# Minibinder substitutions against a Myxococcales four helix bundle protein

The target is a four helix bundle protein from a Myxococcales bacterium.

Target sequence: MTTYELTVDMVRAMRPVLERIARQDPDLARQLRRAAASVPLNVAEGLPSRGRNRGAHLQRALGSARECVACLDVAGALGYASETLVADARARVDRCCAALWCLVHRPRW

Starting binder sequence: MKVEEFEKFLEKVFEEHKEKEGKEFDEDSFDHIYTALKVIAAEVEEELETKEEKKELKKALKNFKKRKKKELKKR

Co-folded model of the target and the binder:
């Protein structure tokens, strides 16, 4: 599984929690949807790039993934979705954050 | 690439995420990180020139998993 595939899988898995959030707070759901989609889009741009362009896109992908975490935390705090749905989505985003962190902080070898 | 540098990176990733999560860091947390490390290791492997380097990379990752799983079970 590639990093890109991991991020697309995260977006796919987001659908149930997005549906629940949208029923109560369409603005938050839109924010989460945009952040989630931004992750694989920036990975697709960054991975074939070199130097600063690669770093910039991967940093944006990581930032967008962290925004997904924040949106999920807010949704959980406001009770928009069950603790189980939020936790499942959060776990998928956490895996993406870890992979993106590694890509951003990878040493020169 | 020296395998020691890769091993240091694995430890850095583990410690960074362990510190971030604090007392909630458990085997499930590690499994998420290890999934990410497998993806990264595959990318690094594509950059290696020899089969010997690729073999050492895979071994280092496997040994890292065994060691950390053992450490987490002692807690």
């Amino acid at each position: 599984m590639t990093t890109y595939e991991l991020t697309v899988d995260m977006v796919r898995a987001m659908r149930p929690v997005l549906e629940r959030i949208a029923r109560q707070d369409p603005d938050l759901a839109r924010q989460l949807r945009r952040a989630a989609a931004s992750v694989p889009l920036n990975v697709a741009e960054g991975l074939p790039s070199r130097g600063r362009n690669r770093g910039a896109h991967l940093q944006r992908a990581l930032g967008s993934a962290r925004e997904c975490v924040a949106c999920l935390d807010v949704a959980g705090a406001l009770g928009y979705a069950s603790e189980t749905l939020v936790a499942d989505a959060r776990a998928r985003v956490d895996r993406c954050c870890a992979a993106l962190w590694c890509l951003v902080h990878r040493p020169r070898w | 690439m020296k395998v020691e540098e890769f091993e240091k990176f694995l430890e850095k990733v583990f410690e960074e995420h362990k510190e971030k999560e604090g007392k909630e860091f458990d085997e499930d947390s590690f499994d998420h990180i290890y999934t990410a490390l497998k993806v990264i290791a595959a990318e690094v492997e594509e950059e290696l020139e020899t089969k010997e380097e690729k073999k050492e990379l895979k071994k280092a990752l496997k040994n890292f998993k065994k060691r950390k799983k053992k450490e987490l079970k002692k807690r």

Structures and outcomes are computed, not measured, with each effect drawn from a comparison of predicted interfaces.

1. Val13Met is predicted to strengthen binding relative to the starting design. In the binder's first helix, Val13 lies against target Trp101 and Cys102. Methionine keeps both contacts and also reaches target His105, while binder His17 and His32 lose contact with target Trp101 and Ala91, respectively. The longer, flexible side chain probably covers this patch more fully. This mutant becomes the current lead.

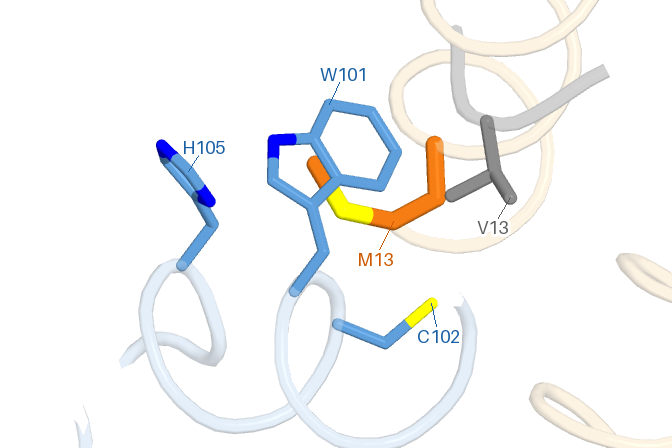
Val13Met with target Trp101, Cys102 and His105, showing the old side chain in gray, the new one in orange and target residues in blue. The close-ups each come from a single predicted structure, whose polar contacts are dashed; a bond that most other predictions lack is treated as absent in the text.

2. Glu43Val scores far below the current lead. Glu43, in the binder's second helix, hydrogen bonds to both the backbone and the side chain of target Thr3. Valine's side chain can make neither bond, which may contribute to the result, but the mutant has no reliably predicted pose to inspect.

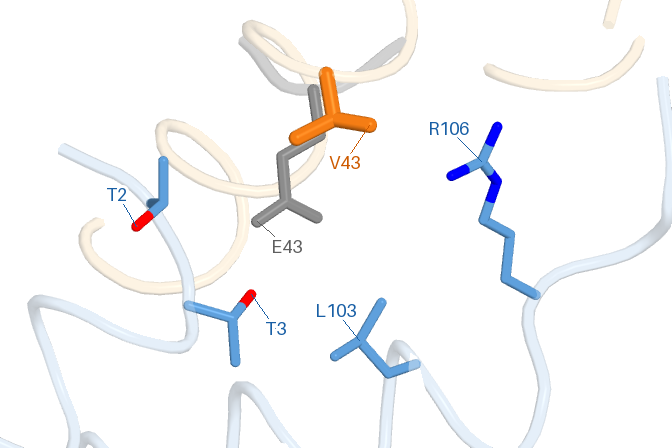
Glu43Val laid onto the earlier design's pose, with target Thr2, Thr3, Leu103 and Arg106.

3. Ala36Val is strongly disfavored by the calculation. The methyl group of binder Ala36, in the second helix, rests against target Ala98 and Ala99. The mutant cannot be placed on the target with confidence. One plausible reading is that the helices approach too closely here to admit a branched side chain.

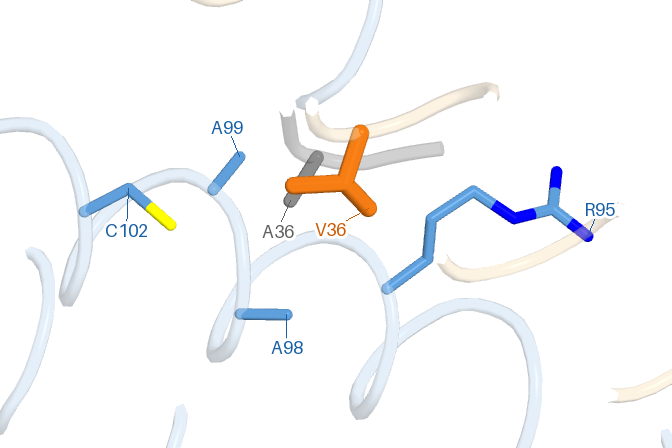
Ala36Val beside target Arg95, Ala98, Ala99 and Cys102.

4. Phe9Tyr is expected to enhance affinity. Phe9, in the binder's first helix, contacts target Cys102, Arg106, Pro107 and Trp109. Tyrosine keeps the packing against the three loop residues and hydrogen bonds to the backbone of Cys102, which binder Leu37 now also touches. The benefit likely comes from adding a polar anchor while preserving the ring. The current lead now carries Phe9Tyr/Val13Met.

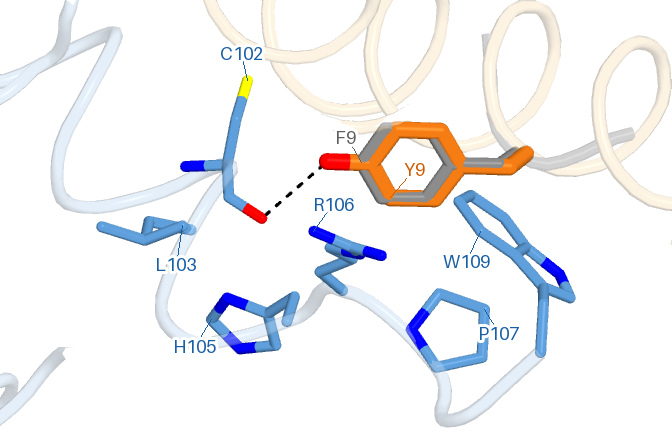
Phe9Tyr among target Cys102, Arg106, Pro107 and Trp109.

5. Val39Arg is predicted to weaken binding greatly. Binder Val39, in the second helix, sits against target Thr2 and Thr3, and arginine trades that packing for a hydrogen bond to the backbone of target Met1. Binder Tyr9 and Ile40 gain contacts, but Tyr9 leaves target Trp109, binder Glu43 loses its bond to the target Thr3 backbone, and binder Asp31 loses its salt bridge to target Arg95. A compact nonpolar residue seems to suit this site better.

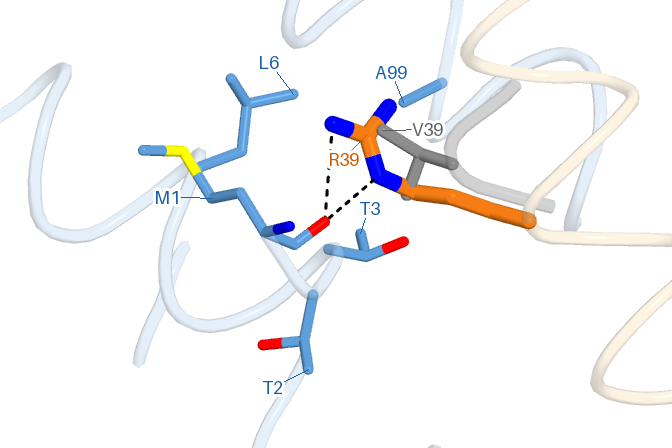
Val39Arg near target Met1, Thr2, Thr3, Leu6 and Ala99.

6. With Met13Phe, a large reduction in affinity is expected. Binder Met13 spans target Trp101, Cys102 and His105, whereas the phenylalanine mutant yields no dependable model of the complex. Since valine and methionine both fit, the difficulty may be a broad, rigid ring that cannot adapt to the available space.

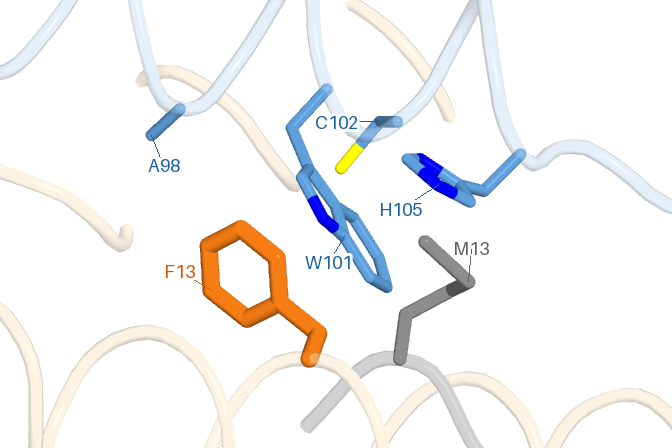
Met13Phe with target Ala98, Trp101, Cys102 and His105.

7. The calculation heavily disfavors Glu43Met. Methionine is close to glutamate in length, but it cannot reproduce the carboxylate's hydrogen bonds to target Thr3, and the binder's placement becomes uncertain. Together with the valine mutant, this suggests that binder position 43 depends on polar chemistry that a hydrophobic side chain does not replace.

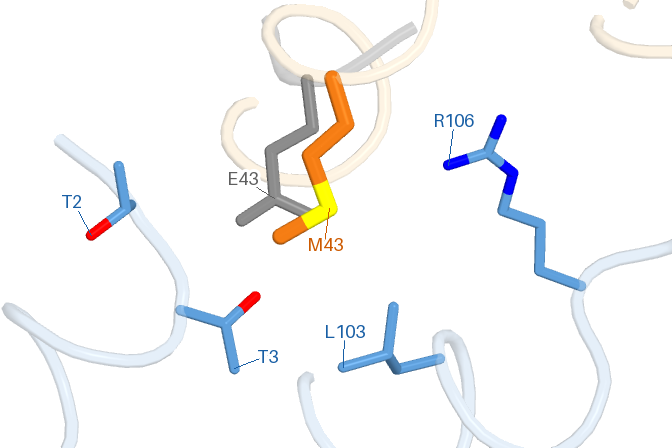
Glu43Met overlaid on the earlier design's pose, beside target Thr2, Thr3, Leu103 and Arg106.

8. Lys20Met scores below the current lead. Lys20, in the binder's first helix, touches target Trp101 and lies near the like charge of target Arg66. Methionine removes that charge pairing and still touches Trp101, but binder Met13 and Glu16 both lose contact with the tryptophan. The lost packing may outweigh any relief from repulsion.

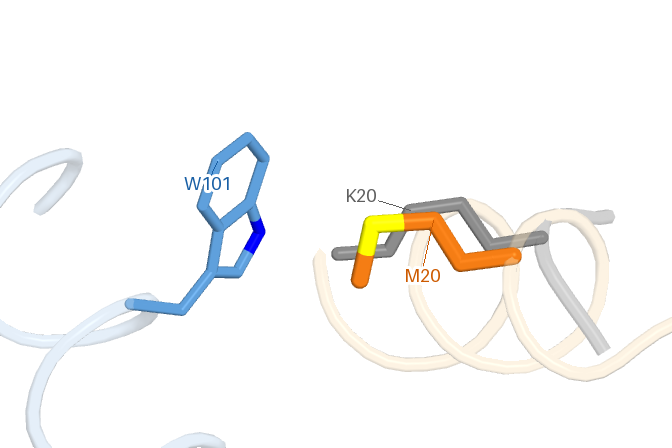
Lys20Met next to target Trp101.

9. Tyr9Ile is expected to reduce affinity sharply. The substitution removes both the binder ring that lies against target Arg106, Pro107 and Trp109 and the hydroxyl that bonds to the target Cys102 backbone. No trustworthy pose emerges. Isoleucine is hydrophobic, but probably lacks the reach and flat face that this site favors.

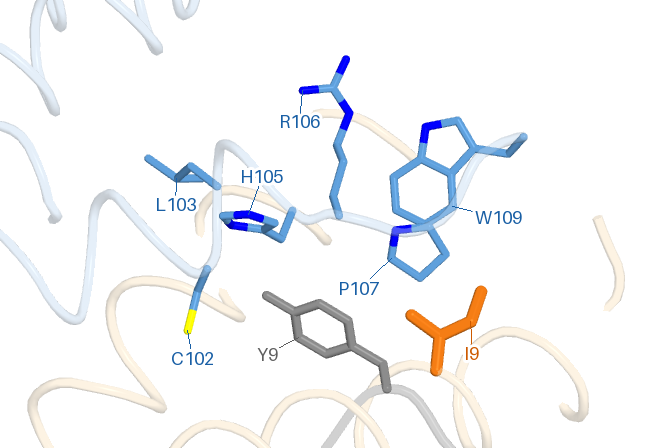
Tyr9Ile with target Cys102, Arg106, Pro107 and Trp109.

10. Much weaker binding is predicted for Glu43Arg. The hydrogen bonds to target Thr3 disappear and the binder shifts. Arginine instead bonds to the backbone of target Leu47 and Ser49 and contacts target Arg50 and Trp109, close to the positive charges of Arg50 and Arg54. Binder Met1 and His17 find new contacts, but binder Phe6 and Tyr9 leave target Trp109, and binder Met13 leaves target His105. The new arrangement apparently fails to compensate for the lost anchor and packing.

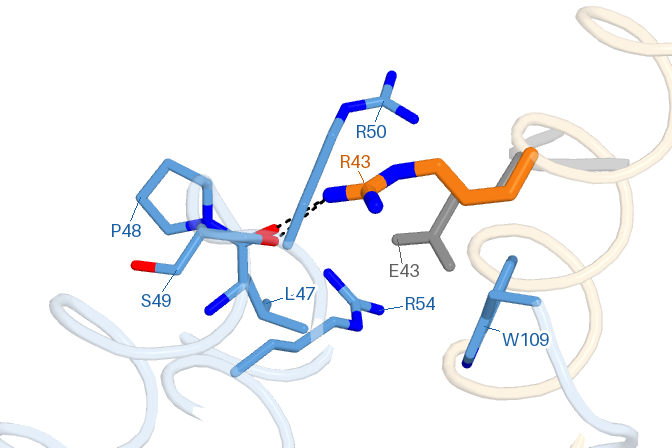
Glu43Arg with the old binder laid onto the new pose, showing target Leu47, Ser49, Arg50, Arg54 and Trp109.

11. Tyr9Val scores far below the current lead. As with isoleucine, the complex is too uncertain for new contacts to be assigned. Valine is shorter still, and is unlikely to bridge target Cys102 and the loop around target Pro107 as tyrosine does. The variants at binder position 9 together point to a preference for an aromatic ring.

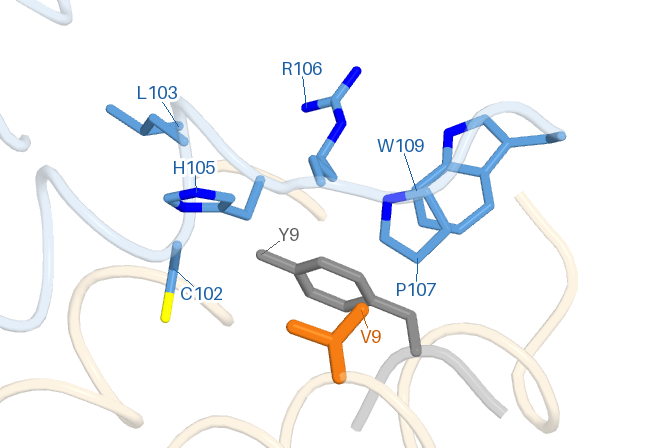
Tyr9Val beside target Cys102, Arg106, Pro107 and Trp109.

12. Ile40Val leaves predicted affinity about the same. At this position in the binder's second helix, valine retains isoleucine's contacts with target Cys102 and Leu103 and adds target Arg106. Nearby packing rearranges, and binder Glu43 exchanges its hydrogen bonds to target Thr3 for a salt bridge with target Arg54. The gains and losses may cancel, and the current lead keeps Ile40.

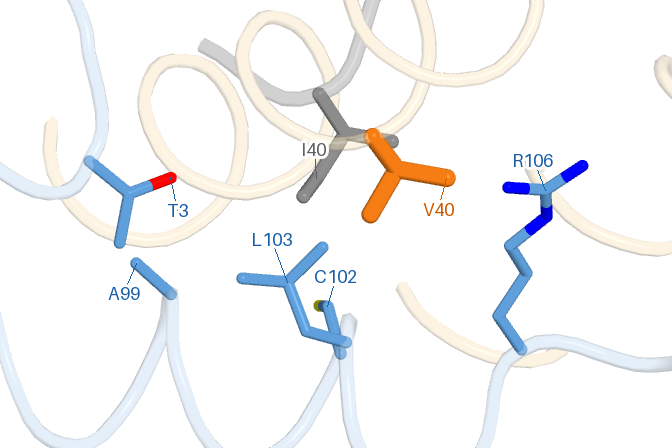
Ile40Val near target Thr3, Cys102, Leu103 and Arg106.

13. His17Asn scores roughly level with the current lead. His17, in the binder's first helix, only grazes target Trp101, while asparagine rests on target Ala98. Binder Glu16 gains a hydrogen bond to target Trp101 and binder Thr35 meets target Arg95, but binder Asp31 loses its salt bridge to that arginine and binder Leu37 parts from target Cys102. The exchange appears neutral and is not carried forward.

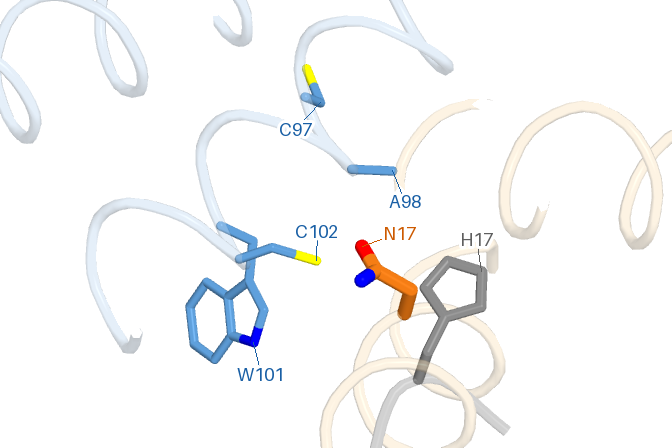
His17Asn with target Cys97, Ala98, Trp101 and Cys102.

14. Glu47Asp is predicted to weaken binding. Glu47, in the binder's second helix, forms a salt bridge with target Arg106, and aspartate preserves it. The only contact lost is between binder Leu37 and target Cys102. A shorter side chain might maintain the bridge at some cost to packing elsewhere, though the contacts do not clearly explain the drop.

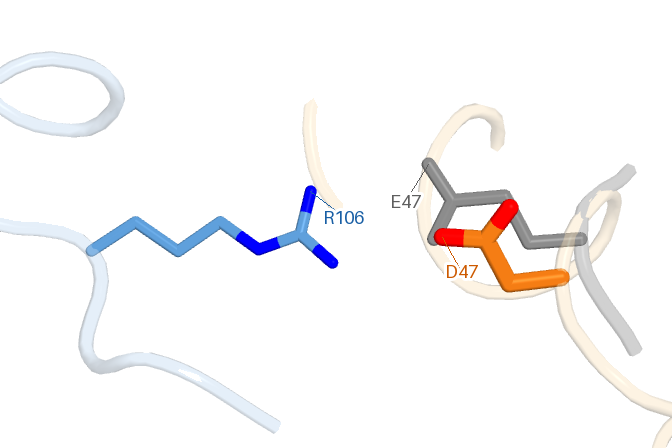
Glu47Asp beside target Arg106.

15. Ile33Leu is strongly disfavored by the calculation. Ile33, in the binder's second helix, makes only glancing contact with target Trp101 and Cys102, and leucine just brushes Cys102. Binder His17 gains contact with target Trp101, while the salt bridge from binder Asp31 to target Arg95 is lost. These small changes do not account for so large an effect.

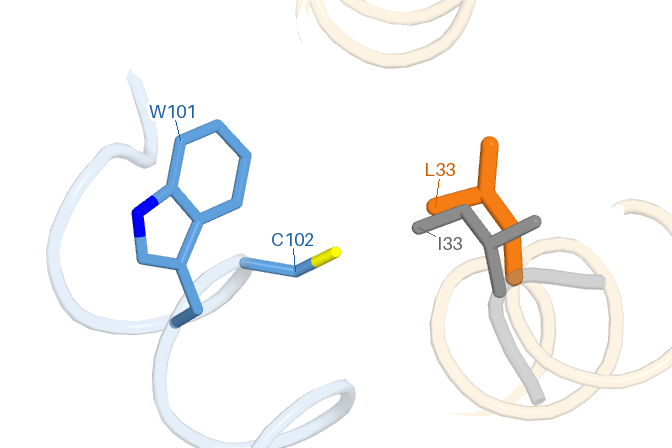
Ile33Leu with target Trp101 and Cys102.

16. Glu43Asp is expected to enhance affinity greatly. Aspartate keeps the hydrogen bonds to the backbone and side chain of target Thr3 and adds packing against target Thr2 and Thr3. Binder Val39 now reaches target Leu6 and Ala99, and binder His32 meets target Ala98. In exchange, binder Asp31 and His32 release target Arg95, and binder Ala36 loses target Ala99. Holding the same carboxylate on a shorter side chain probably lets the second helix settle closer to the target's N-terminus. The substitution joins the current lead.

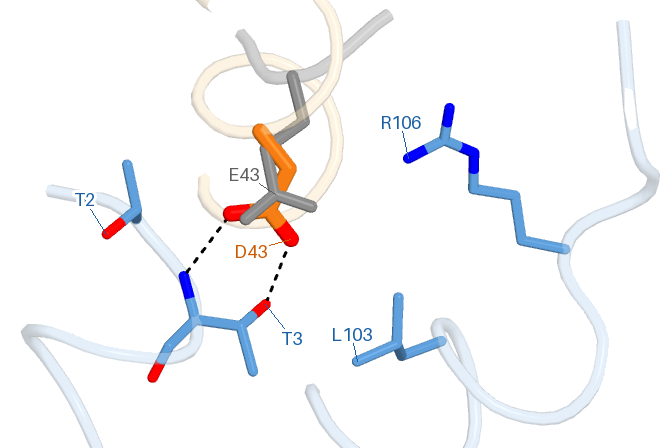
Glu43Asp with target Thr2, Thr3, Leu103 and Arg106.

17. Ala36Ser scores far below the current lead. Binder Ala36 sits against target Ala98, whereas serine only skims target Ala98, Ala99 and Cys102. Binder His17 gains contact with target Trp101, but binder His32 loses target Asp94 and Ala98, and binder Leu37 loses target Cys102. A hydroxyl may be costly to bury here. With the valine result, this suggests a site that favors a side chain both small and nonpolar.

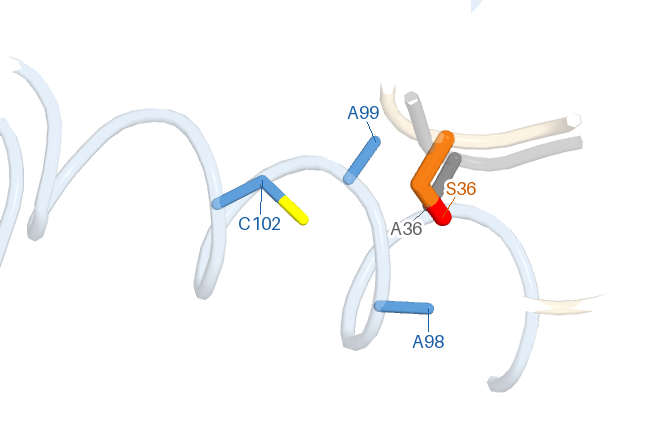
Ala36Ser near target Ala98, Ala99 and Cys102.

The best design overall is Phe9Tyr/Val13Met/Glu43Asp. It is predicted to bind much more strongly than the starting design, and its interface is modelled with confidence.

Final binder sequence: MKVEEFEKYLEKMFEEHKEKEGKEFDEDSFDHIYTALKVIAADVEEELETKEEKKELKKALKNFKKRKKKELKKR

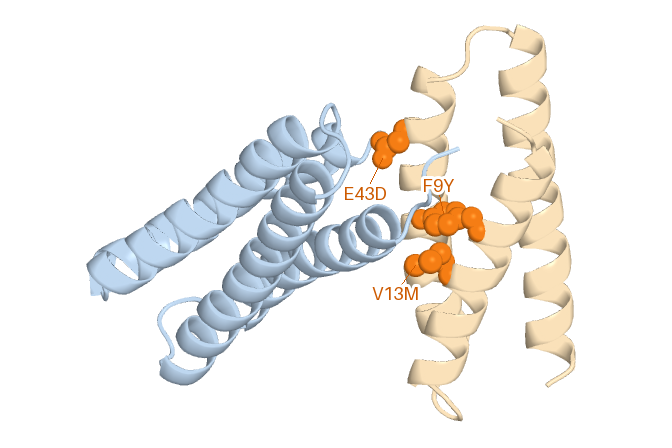
The whole final complex, with the target in pale blue, the binder in pale orange and the Phe9Tyr/Val13Met/Glu43Asp side chains as orange spheres.

The predictions favor a binder that engages both the target's N-terminus and the end of its last helix with the loop that follows. On the binder's first helix, position 9 does best with tyrosine, whose ring meets target Arg106, Pro107 and Trp109 while its hydroxyl bonds to the target Cys102 backbone. Binder position 13 favors a flexible methionine across target Trp101, Cys102 and His105. Binder Met1, Glu5, Phe6 and Val44 complete the packing around target Trp109.

On the binder's second helix, the largest predicted gain comes from a short acidic side chain at position 43, hydrogen bonded to target Thr3. The calculation also favors alanine at 36 against target Ala98, a compact valine at 39 by the target's N-terminus, either isoleucine or valine at 40 against target Cys102 and Leu103, and glutamate over aspartate at 47 opposite target Arg106.

The binder substitutions that the predictions most disfavor are branched aliphatic residues at 9, phenylalanine at 13, added bulk or polarity at 36, arginine at 39, and nonpolar or positive residues at 43. They also favor keeping binder Lys20 and Ile33, even though one sits near a like charge and the other has little direct contact with the target.